Researcher: The target is the large ribosomal subunit protein uL24c from the red alga Pyropia yezoensis, possibly just one domain of it. The site is awkward: strands carrying greasy isoleucines and a phenylalanine, with lysines crowded among them and a few acidic residues nearby. A binder has to cover the grease and still answer the charge. What are we starting from?

Modeller: A nanobody, whose three variable loops, CDR1 to CDR3, do most of the touching. Numbering simply runs along each chain.

Target sequence: MKGPSKTTKNNTKIKLKKGDLVQVISGSDKTKTGEIIAIIYKTNKVIVKGINLKVKHKKPQQEGETGEIIKFEAPIHTSNVMLFSEQNNIASRSSVIINDKGQKIRKLKKTGELIK

Starting nanobody: QVQLVESGGGLVQAGGSLRLSCAVSGRTSSILSAGWFRQAPGKEREFVATIFWVDGDALYADSVKGRFTISRDTAKNMVFLQMNSLKIEDTALYYCAVGDGYSVEYYDRPAYYDYWGQGTQVTVSS

Predicted structure:
């Protein structure tokens, strides 16, 4: 009998993917939403569009130069975000299920929505 | 702190190739991007190439596309620039730089990068 030698659940793995819409659930950006633009698996962090914006300054170095100010998203820990359902306007945790084709998909616990 | 040391510069004939290396040491856990810039005498520092640390995606200045390739070795904390089909106008002091951001909008701005090397000279002769 081929018993399951592997679990299909990954309790410690990042379930978030590039392109997911998430809501910030703690910190100074709490309640804001944005799309994940990068995932940093090594440190369990994500970069979310419009979230955790940092500012860098370039001071003028020579006569006639203008300074430069740039804004960009810095990483935040995955524990500070949760998948967000636009349809139901609510953040939700997810679980991983297997579809008819044997592919892992995610199901929002609060809404039942399936996302890839 | 983060320290960067470039190597691999030198004198090369036009049409030739050169490979630059950049060793990154210190507190490297926050690095998300690495790039190469260059500065010719009398000119401002110019963007050459960048690579995003987590996924290896690379972006290039138009003047070097198809000739230069940026790469990285995350296990050794190394950044490389393979320069092929070198032209006289590629002569410059080449700088390695690293930063803690992931941006497709600001990757070509020097202000985006937090730490810089001392530079390695590349001289292309006819």
């Amino acid at each position: 009998m081929k018993g399951p030698s592997k679990t299909t659940k990954n309790n410690t793995k990042i379930k978030l993917k590039k392109g997911d819409l998430v809501q910030v659930i703690s910190g100074s950006d709490k309640t804001k939403t944005g799309e994940i633009i990068a995932i940093i698996y090594k440190t369990n962090k994500v970069i979310v569009k419009g979230i955790n914006l940092k500012v860098k300054h370039k001071k003028p170095q020579q006569e006639g130069e203008t300074g430069e100010i740039i804004k960009f998203e810095a990483p935040i820990h995955t524990s500070n975000v949760m998948l967000f359902s636009e349809q139901n306007n609510i953040a939700s945790r997810s679980s991983v299920i297997i579809n008819d084709k044997g592919q892992k998909i995610r199901k929002l616990k609060k809404t039942g929505e399936l996302i890839k | 702190q983060v320290q960067l040391v470039e190597s691999g510069g030198g004198l090369v004939q036009a049409g030739g190739s050169l490979r630059l290396s950049c060793a990154v040491s210190g507190r490297t856990s926050s690095i998300l991007s690495a790039g190469w810039f260059r500065q010719a005498p009398g000119k401002e520092r110019e963007f050459v190439a960048t690579i995003f640390w987590v996924d290896g995606d690379a972006l290039y200045a138009d003047s070097v596309k198809g000739r230069f390739t940026i790469s990285r070795d995350t296990a050794k904390n190394m950044v490389f620039l393979q320069m092929n089909s070198l032209k006289i106008e590629d002569t410059a002091l080449y700088y390695c730089a690293v930063g803690d951001g992931y941006s497709v909008e600001y990757y070509d701005r020097p202000a985006y990068y937090d730490y810089w090397g001392q530079g390695t000279q590349v001289t292309v002769s006819s």

Modeller: No structure or change in binding here was measured; all of them are computed predictions.

Researcher: Begin with three swaps together: leucine 32 to phenylalanine in CDR1, and serine 103 to isoleucine and arginine 109 to asparagine in CDR3. Leu32 rests on the target's Ile40 and Pro75, Ser103 just grazes Phe72, and Arg109 pairs with Glu68. For binding to the target, is this variant an upgrade or a downgrade?

Modeller: A downgrade, by prediction, so the start remains the best design so far. The model doesn't settle on a pose, so there are no new contacts to read. One likely factor is that asparagine has no charge to offer Glu68, but the three swaps can't be separated.

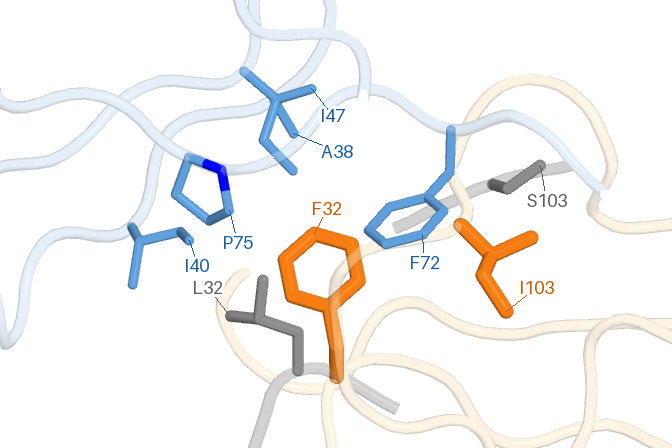
Leucine 32 to phenylalanine and serine 103 to isoleucine, with the old side chains in gray, the new ones in orange and target residues Ala38, Ile40, Ile47, Phe72 and Pro75 in blue. In every panel, a dashed line is a polar contact in that particular model; the text goes by what most predictions agree on, which may be fewer bonds.

Researcher: Next, leucine 32 to tryptophan with tyrosine 112 to aspartate. Tyr112, in CDR3, lies on the target's Ile70 and Phe72, and its backbone hydrogen-bonds to Lys56. Is the pair an upgrade over the best design so far?

Modeller: No, it's a predicted downgrade, and the start is kept. Again the pose is unreliable. Aspartate is small and charged, which probably suits a greasy patch poorly, though the tryptophan may share the blame.

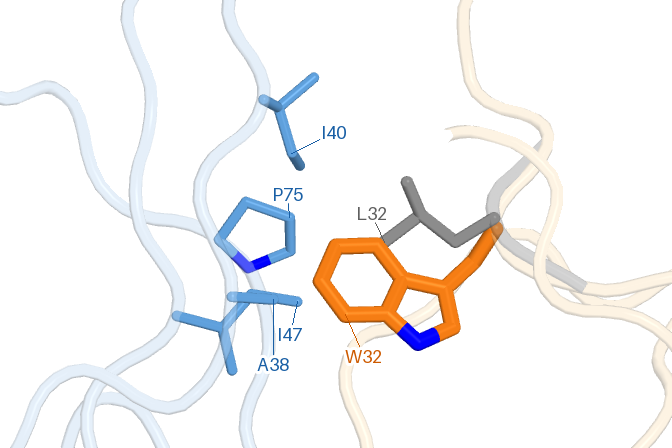
Leucine 32 to tryptophan, laid onto the earlier design's pose, with target residues Ala38, Ile40, Ile47 and Pro75.

Researcher: Now tyrosine 112 to phenylalanine alone, which removes just a hydroxyl. Would you expect it to help this binder engage the target?

Modeller: Yes, the prediction is that it should help, and Phe112 is carried forward. It keeps the contacts with Ile70 and Phe72 and the backbone hydrogen bond to Lys56. Elsewhere, Asp100 adds a salt bridge to Lys54 and Glu105 one to Lys49, while Ala111 lets go of Lys58. Losing a polar group against greasy neighbours probably costs little, and the extra charge pairs may help.

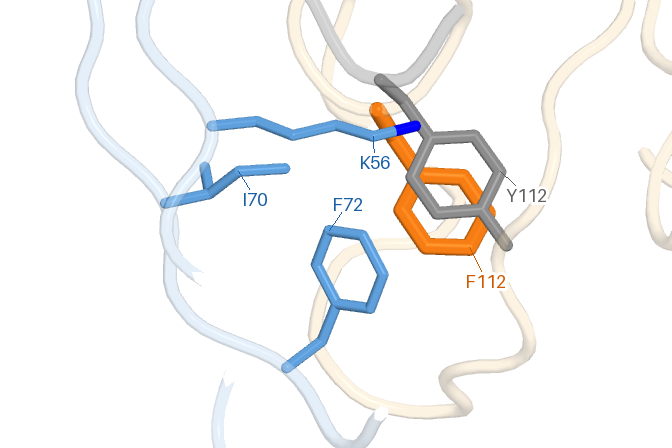
Tyrosine 112 to phenylalanine, beside target residues Lys56, Ile70 and Phe72.

Researcher: Take two swaps on that design: arginine 109 to tyrosine, and phenylalanine 112 back to tyrosine. Arg109 still holds Glu68, and Phe112 covers Ile70 and Phe72. Would this variant outcompete the best design so far for the target?

Modeller: Plausibly not; it is predicted to lose by a wide margin, and Arg109 and Phe112 stay. No trustworthy pose comes back. Tyrosine can't replace arginine's positive charge beside Glu68, a likely part of the loss, but the swaps came as a pair.

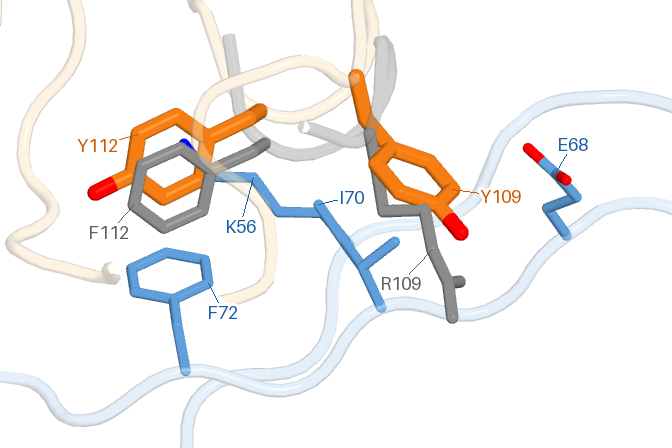
Phenylalanine 112 to tyrosine and arginine 109 to tyrosine, with target residues Lys56, Glu68, Ile70 and Phe72.

Researcher: Then aspartate 100 to tyrosine with arginine 109 to phenylalanine. Asp100 bridges to the target's Lys54 and Lys56, and Arg109 to Glu68. Upgrade or downgrade?

Modeller: A downgrade, and a large one in the predictions; neither swap is kept. The pose is too uncertain to interpret. Both swaps trade a charge for an uncharged aromatic ring, so the design probably gives up salt bridges at both places.

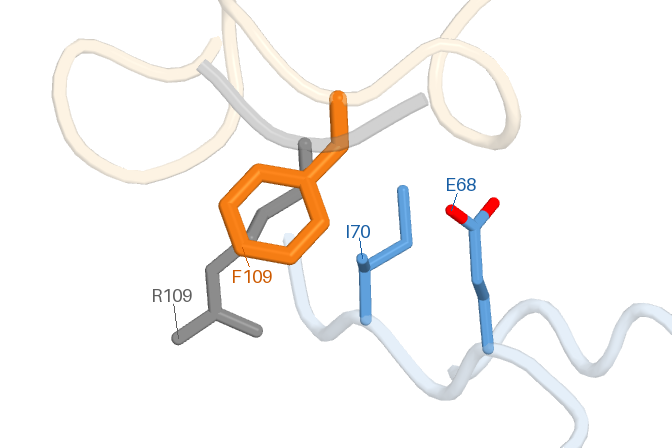
Arginine 109 to phenylalanine, near target residues Glu68 and Ile70.

Researcher: A single swap now: tyrosine 102 to tryptophan, in CDR3. Tyr102 sits against the target's Ala38 and Ile47. Is it an upgrade over the best design so far?

Modeller: No, it's a downgrade by prediction, so Tyr102 stays. Trp102 makes only loose contact with Ala38, Ile47 and Glu73. Phe52, in CDR2, now reaches Ala38, and Ala111 regains Lys58, but evidently that isn't enough. The larger ring may simply fit less snugly here.

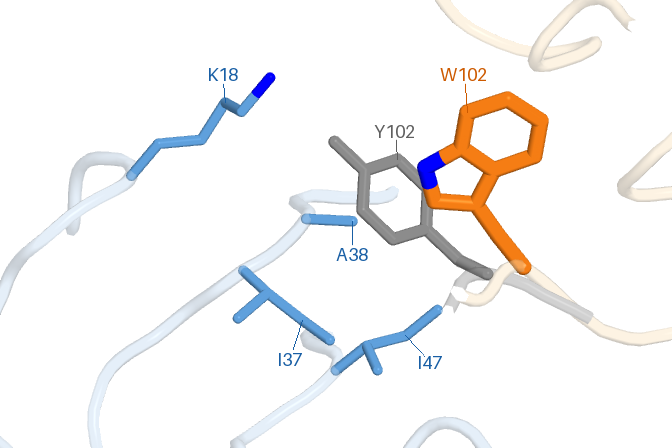
Tyrosine 102 to tryptophan, with target residues Lys18, Ile37, Ala38 and Ile47.

Researcher: Try the same tryptophan at 102 together with tyrosine 106 to glutamate. Tyr106 lies on the target's Ile70 and Lys71. Would you expect the pair to help?

Modeller: Yes, it's predicted to help, and both swaps are carried forward. Trp102 still touches lightly, now including Ile37. Glu106 keeps Ile70, Phe52 settles on Ala38, and Asp100 drops Lys54. Since tryptophan alone did worse, glutamate makes the difference in its company, perhaps because a negative charge suits a lysine-rich surface.

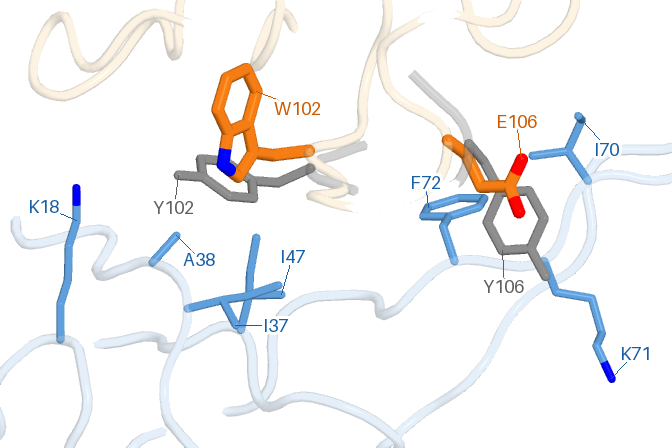
Tyrosine 102 to tryptophan and tyrosine 106 to glutamate, with target residues Lys18, Ile37, Ala38, Ile47, Ile70, Lys71 and Phe72.

Researcher: Phe52 now rests on the target's Ala38. Swap phenylalanine 52 to leucine, and would the variant outcompete the best design so far?

Modeller: Plausibly it would lose, and badly, according to the model. Phe52 stays. Leu52 only brushes Ala38; a smaller side chain probably covers less of the surface in this setting.

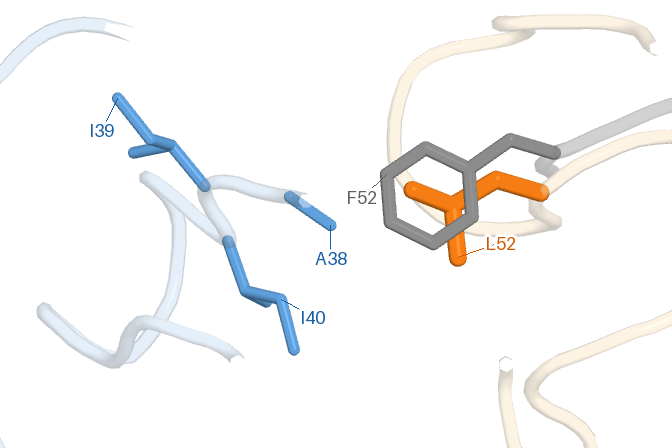
Phenylalanine 52 to leucine, with target residues Ala38, Ile39 and Ile40.

Researcher: Three at once: phenylalanine 52 to asparagine, serine 103 to tryptophan and alanine 111 to arginine. Phe52 covers Ala38, Ser103 skims Phe72, and Ala111 nestles against Glu68 and Ile70. Upgrade or downgrade?

Modeller: A downgrade, predicted to be severe, and none of the three is kept. The model can't place the variant with confidence. Polar asparagine is a poor stand-in for phenylalanine on a greasy contact, and arginine is far bulkier than alanine, but the loss can't be divided among the three.

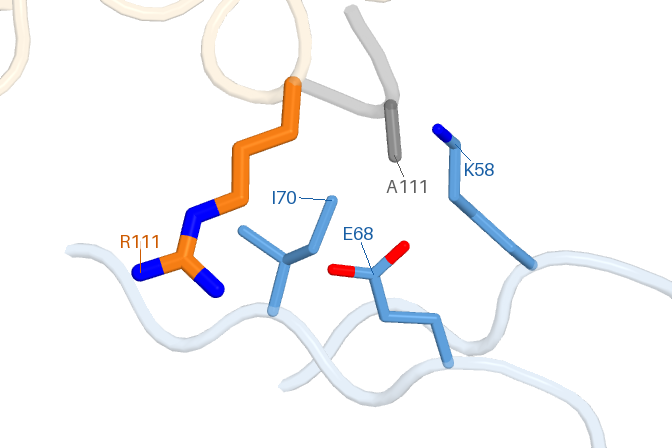
Alanine 111 to arginine, with target residues Lys58, Glu68 and Ile70.

Researcher: Back to one swap: glutamate 106 to arginine, reversing the charge. Glu106 currently sits on the target's Ile70. Is that an upgrade?

Modeller: No, it's a predicted downgrade, and Glu106 remains. Arg106 still covers Ile70, so that contact doesn't explain the drop. A positive charge near the target's lysines is the likelier problem.

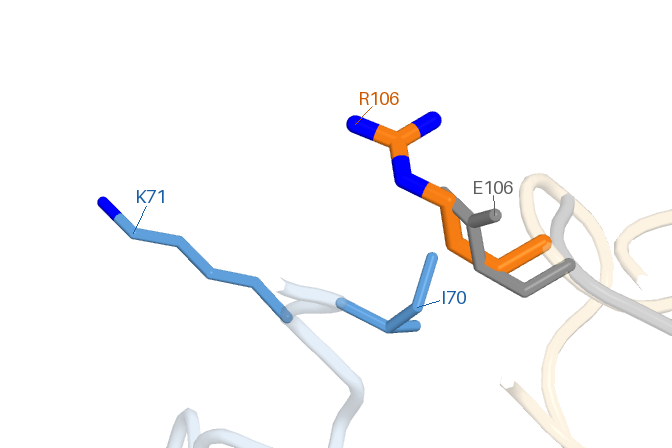
Glutamate 106 to arginine, with target residues Ile70 and Lys71.

Researcher: Now phenylalanine 52 to leucine again, but with glycine 101 to valine and glutamate 105 to aspartate. Phe52 covers Ala38, Gly101 grazes Lys56 and Phe72, and Glu105 bridges to Lys49. Would you expect this trio to help?

Modeller: Yes, the prediction favors it, and all three are carried forward. Leu52 now sits firmly on Ala38, Val101 covers Lys56 and Phe72, and Asp105 keeps the Lys49 bridge, though close to the like-charged Glu73. Ser103 gains Phe72, Val104 gains Lys49, and Glu106 moves from Ile70 to Lys71. Phe112 loses Phe72 and its backbone bond to Lys56. Valine's added greasy surface may help, but no swap can be credited alone.

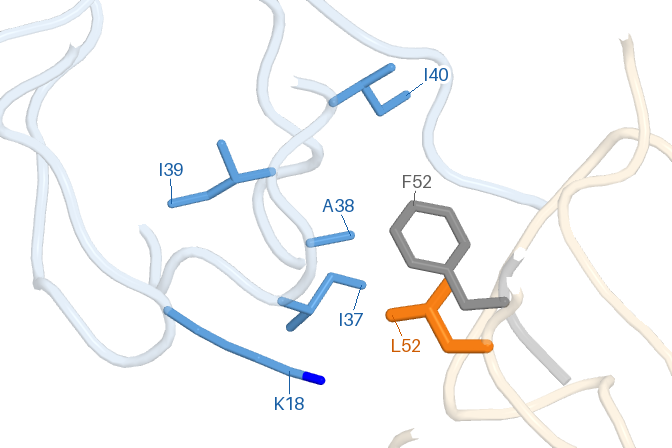
Phenylalanine 52 to leucine, with target residues Lys18, Ile37, Ala38, Ile39 and Ile40.

Researcher: Strip position 106 bare: glutamate 106 to glycine, giving up its contact with the target's Lys71. Would that variant outcompete the best design so far?

Modeller: Plausibly not; the two look evenly matched in the predictions, so Glu106 stays. Gly106 makes no steady contact. Leu32 regains Ile40, but Ser103 loses Phe72, and Arg109 loses Ile70 and its side chain's hydrogen bond to the backbone of Ile69. Those losses would suggest a worse result, so the contacts don't explain the tie.

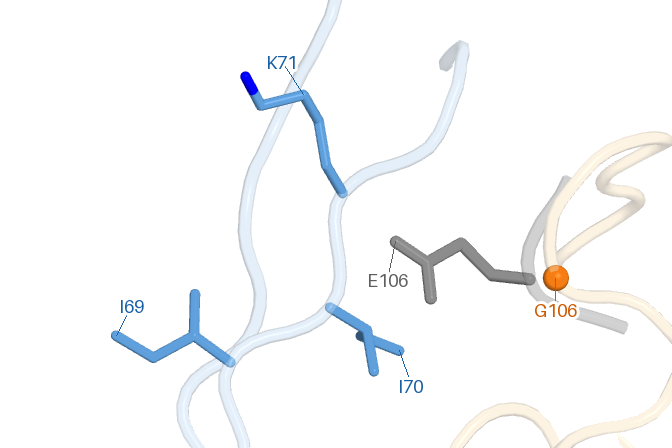
Glutamate 106 to glycine, with target residues Ile69, Ile70 and Lys71.

Researcher: Next door but one, valine 104 to leucine. Val104 lies on the target's Ile37 and Lys49. For binding, upgrade or downgrade?

Modeller: An upgrade, by prediction, and Leu104 is carried forward. It holds Ile37 and gives up Lys49. A slightly larger greasy side chain probably suits the isoleucine better.

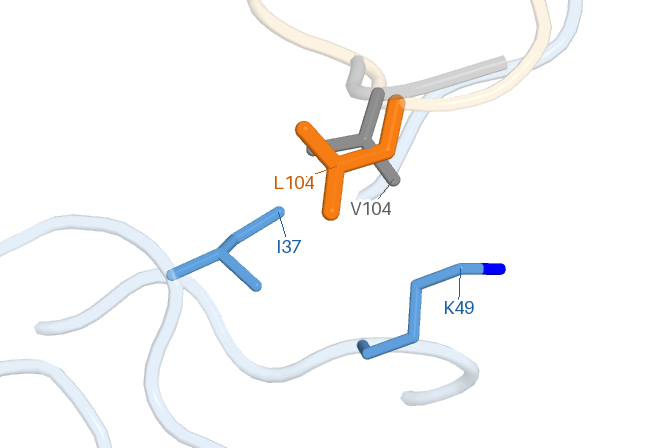
Valine 104 to leucine, with target residues Ile37 and Lys49.

Researcher: Two swaps: aspartate 100 to glutamine and phenylalanine 112 to histidine. Asp100 bridges to Lys56, and Phe112 covers Ile70. An upgrade over the best design so far?

Modeller: No, the model calls it a downgrade, and both old residues stay. Gln100 finds no steady contact, while His112 has a backbone hydrogen bond to Lys56 but no longer covers Ile70. Ser103's side chain gains a hydrogen bond to the backbone of Lys71, Glu106 shifts from Lys71 back to Ile70, Asp105 moves clear of Glu73, and Ala111's backbone loses its bond to Lys58. Losing the charge pair at 100 is a likely cost, though histidine came with it.

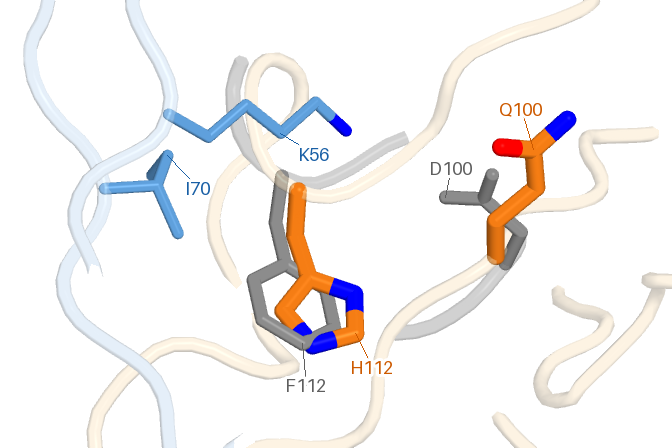
Phenylalanine 112 to histidine and aspartate 100 to glutamine, with target residues Lys56 and Ile70.

Researcher: And leucine 52 back to phenylalanine, on the target's Ala38? Would you expect it to help?

Modeller: No, it's predicted to hinder engagement, so Leu52 stays. Phe52 still covers Ala38, but Trp102 moves from Ile37 to Ile47. The bulkier ring may disturb its neighbour, though the contacts offer only a hint.

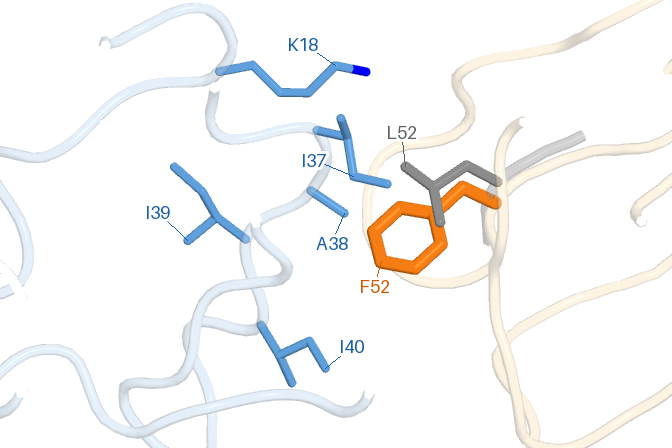
Leucine 52 to phenylalanine, with target residues Lys18, Ile37, Ala38, Ile39 and Ile40.

Researcher: So which design comes out on top?

Modeller: The one that gained Leu104. It is predicted to bind far better than the start, and its modelled interface is confident.

Best design overall: QVQLVESGGGLVQAGGSLRLSCAVSGRTSSILSAGWFRQAPGKEREFVATILWVDGDALYADSVKGRFTISRDTAKNMVFLQMNSLKIEDTALYYCAVGDVWSLDEYDRPAFYDYWGQGTQVTVSS

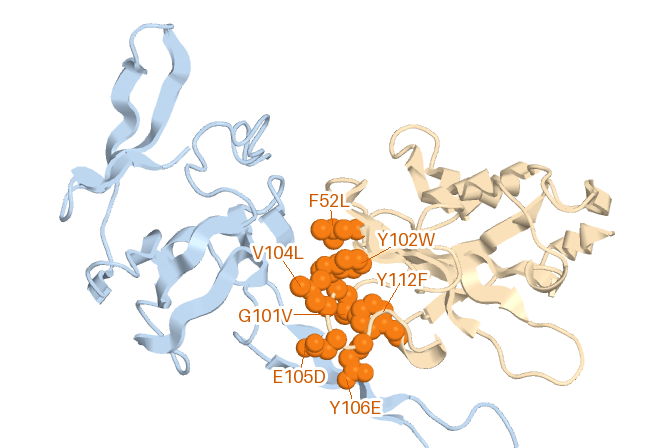
The whole final complex, with the target in pale blue, the binder in pale orange and the side chains that differ from the start as orange spheres.

Researcher: What does this target want from a binder, then?

Modeller: The predictions favor a CDR3 that mixes grease with well-placed charge. Phenylalanine at 112 suits Ile70, and its gain over tyrosine was isolated. Leucine at 104 beats valine against Ile37, also on its own. Val101 covers Lys56 and Phe72, but it arrived in a group.

For charge, keep acids facing the lysines: Asp100 and Asp114 toward Lys56, Asp105 toward Lys49, and Asp55 and Asp57 in CDR2 toward Lys18. Of these, only 100 ever lost its acid, always with a partner swap, and both attempts lost. Arginine at 109 faces Glu68; every replacement lost, again always in company.

Position 106 tolerates glutamate or glycine about equally, but arginine looks unwise. Small residues at 103 and 111 are the safer choice, since the bulky swaps there fell in groups that lost.

Some choices depend on their surroundings. Leucine at 52 loses in one background and wins in another, and tryptophan at 102 lost alone but won when glutamate 106 came with it. So avoid adding positive charge beside the lysines, or giving up the acids that face them, and retest the CDR2 contact whenever CDR3 changes.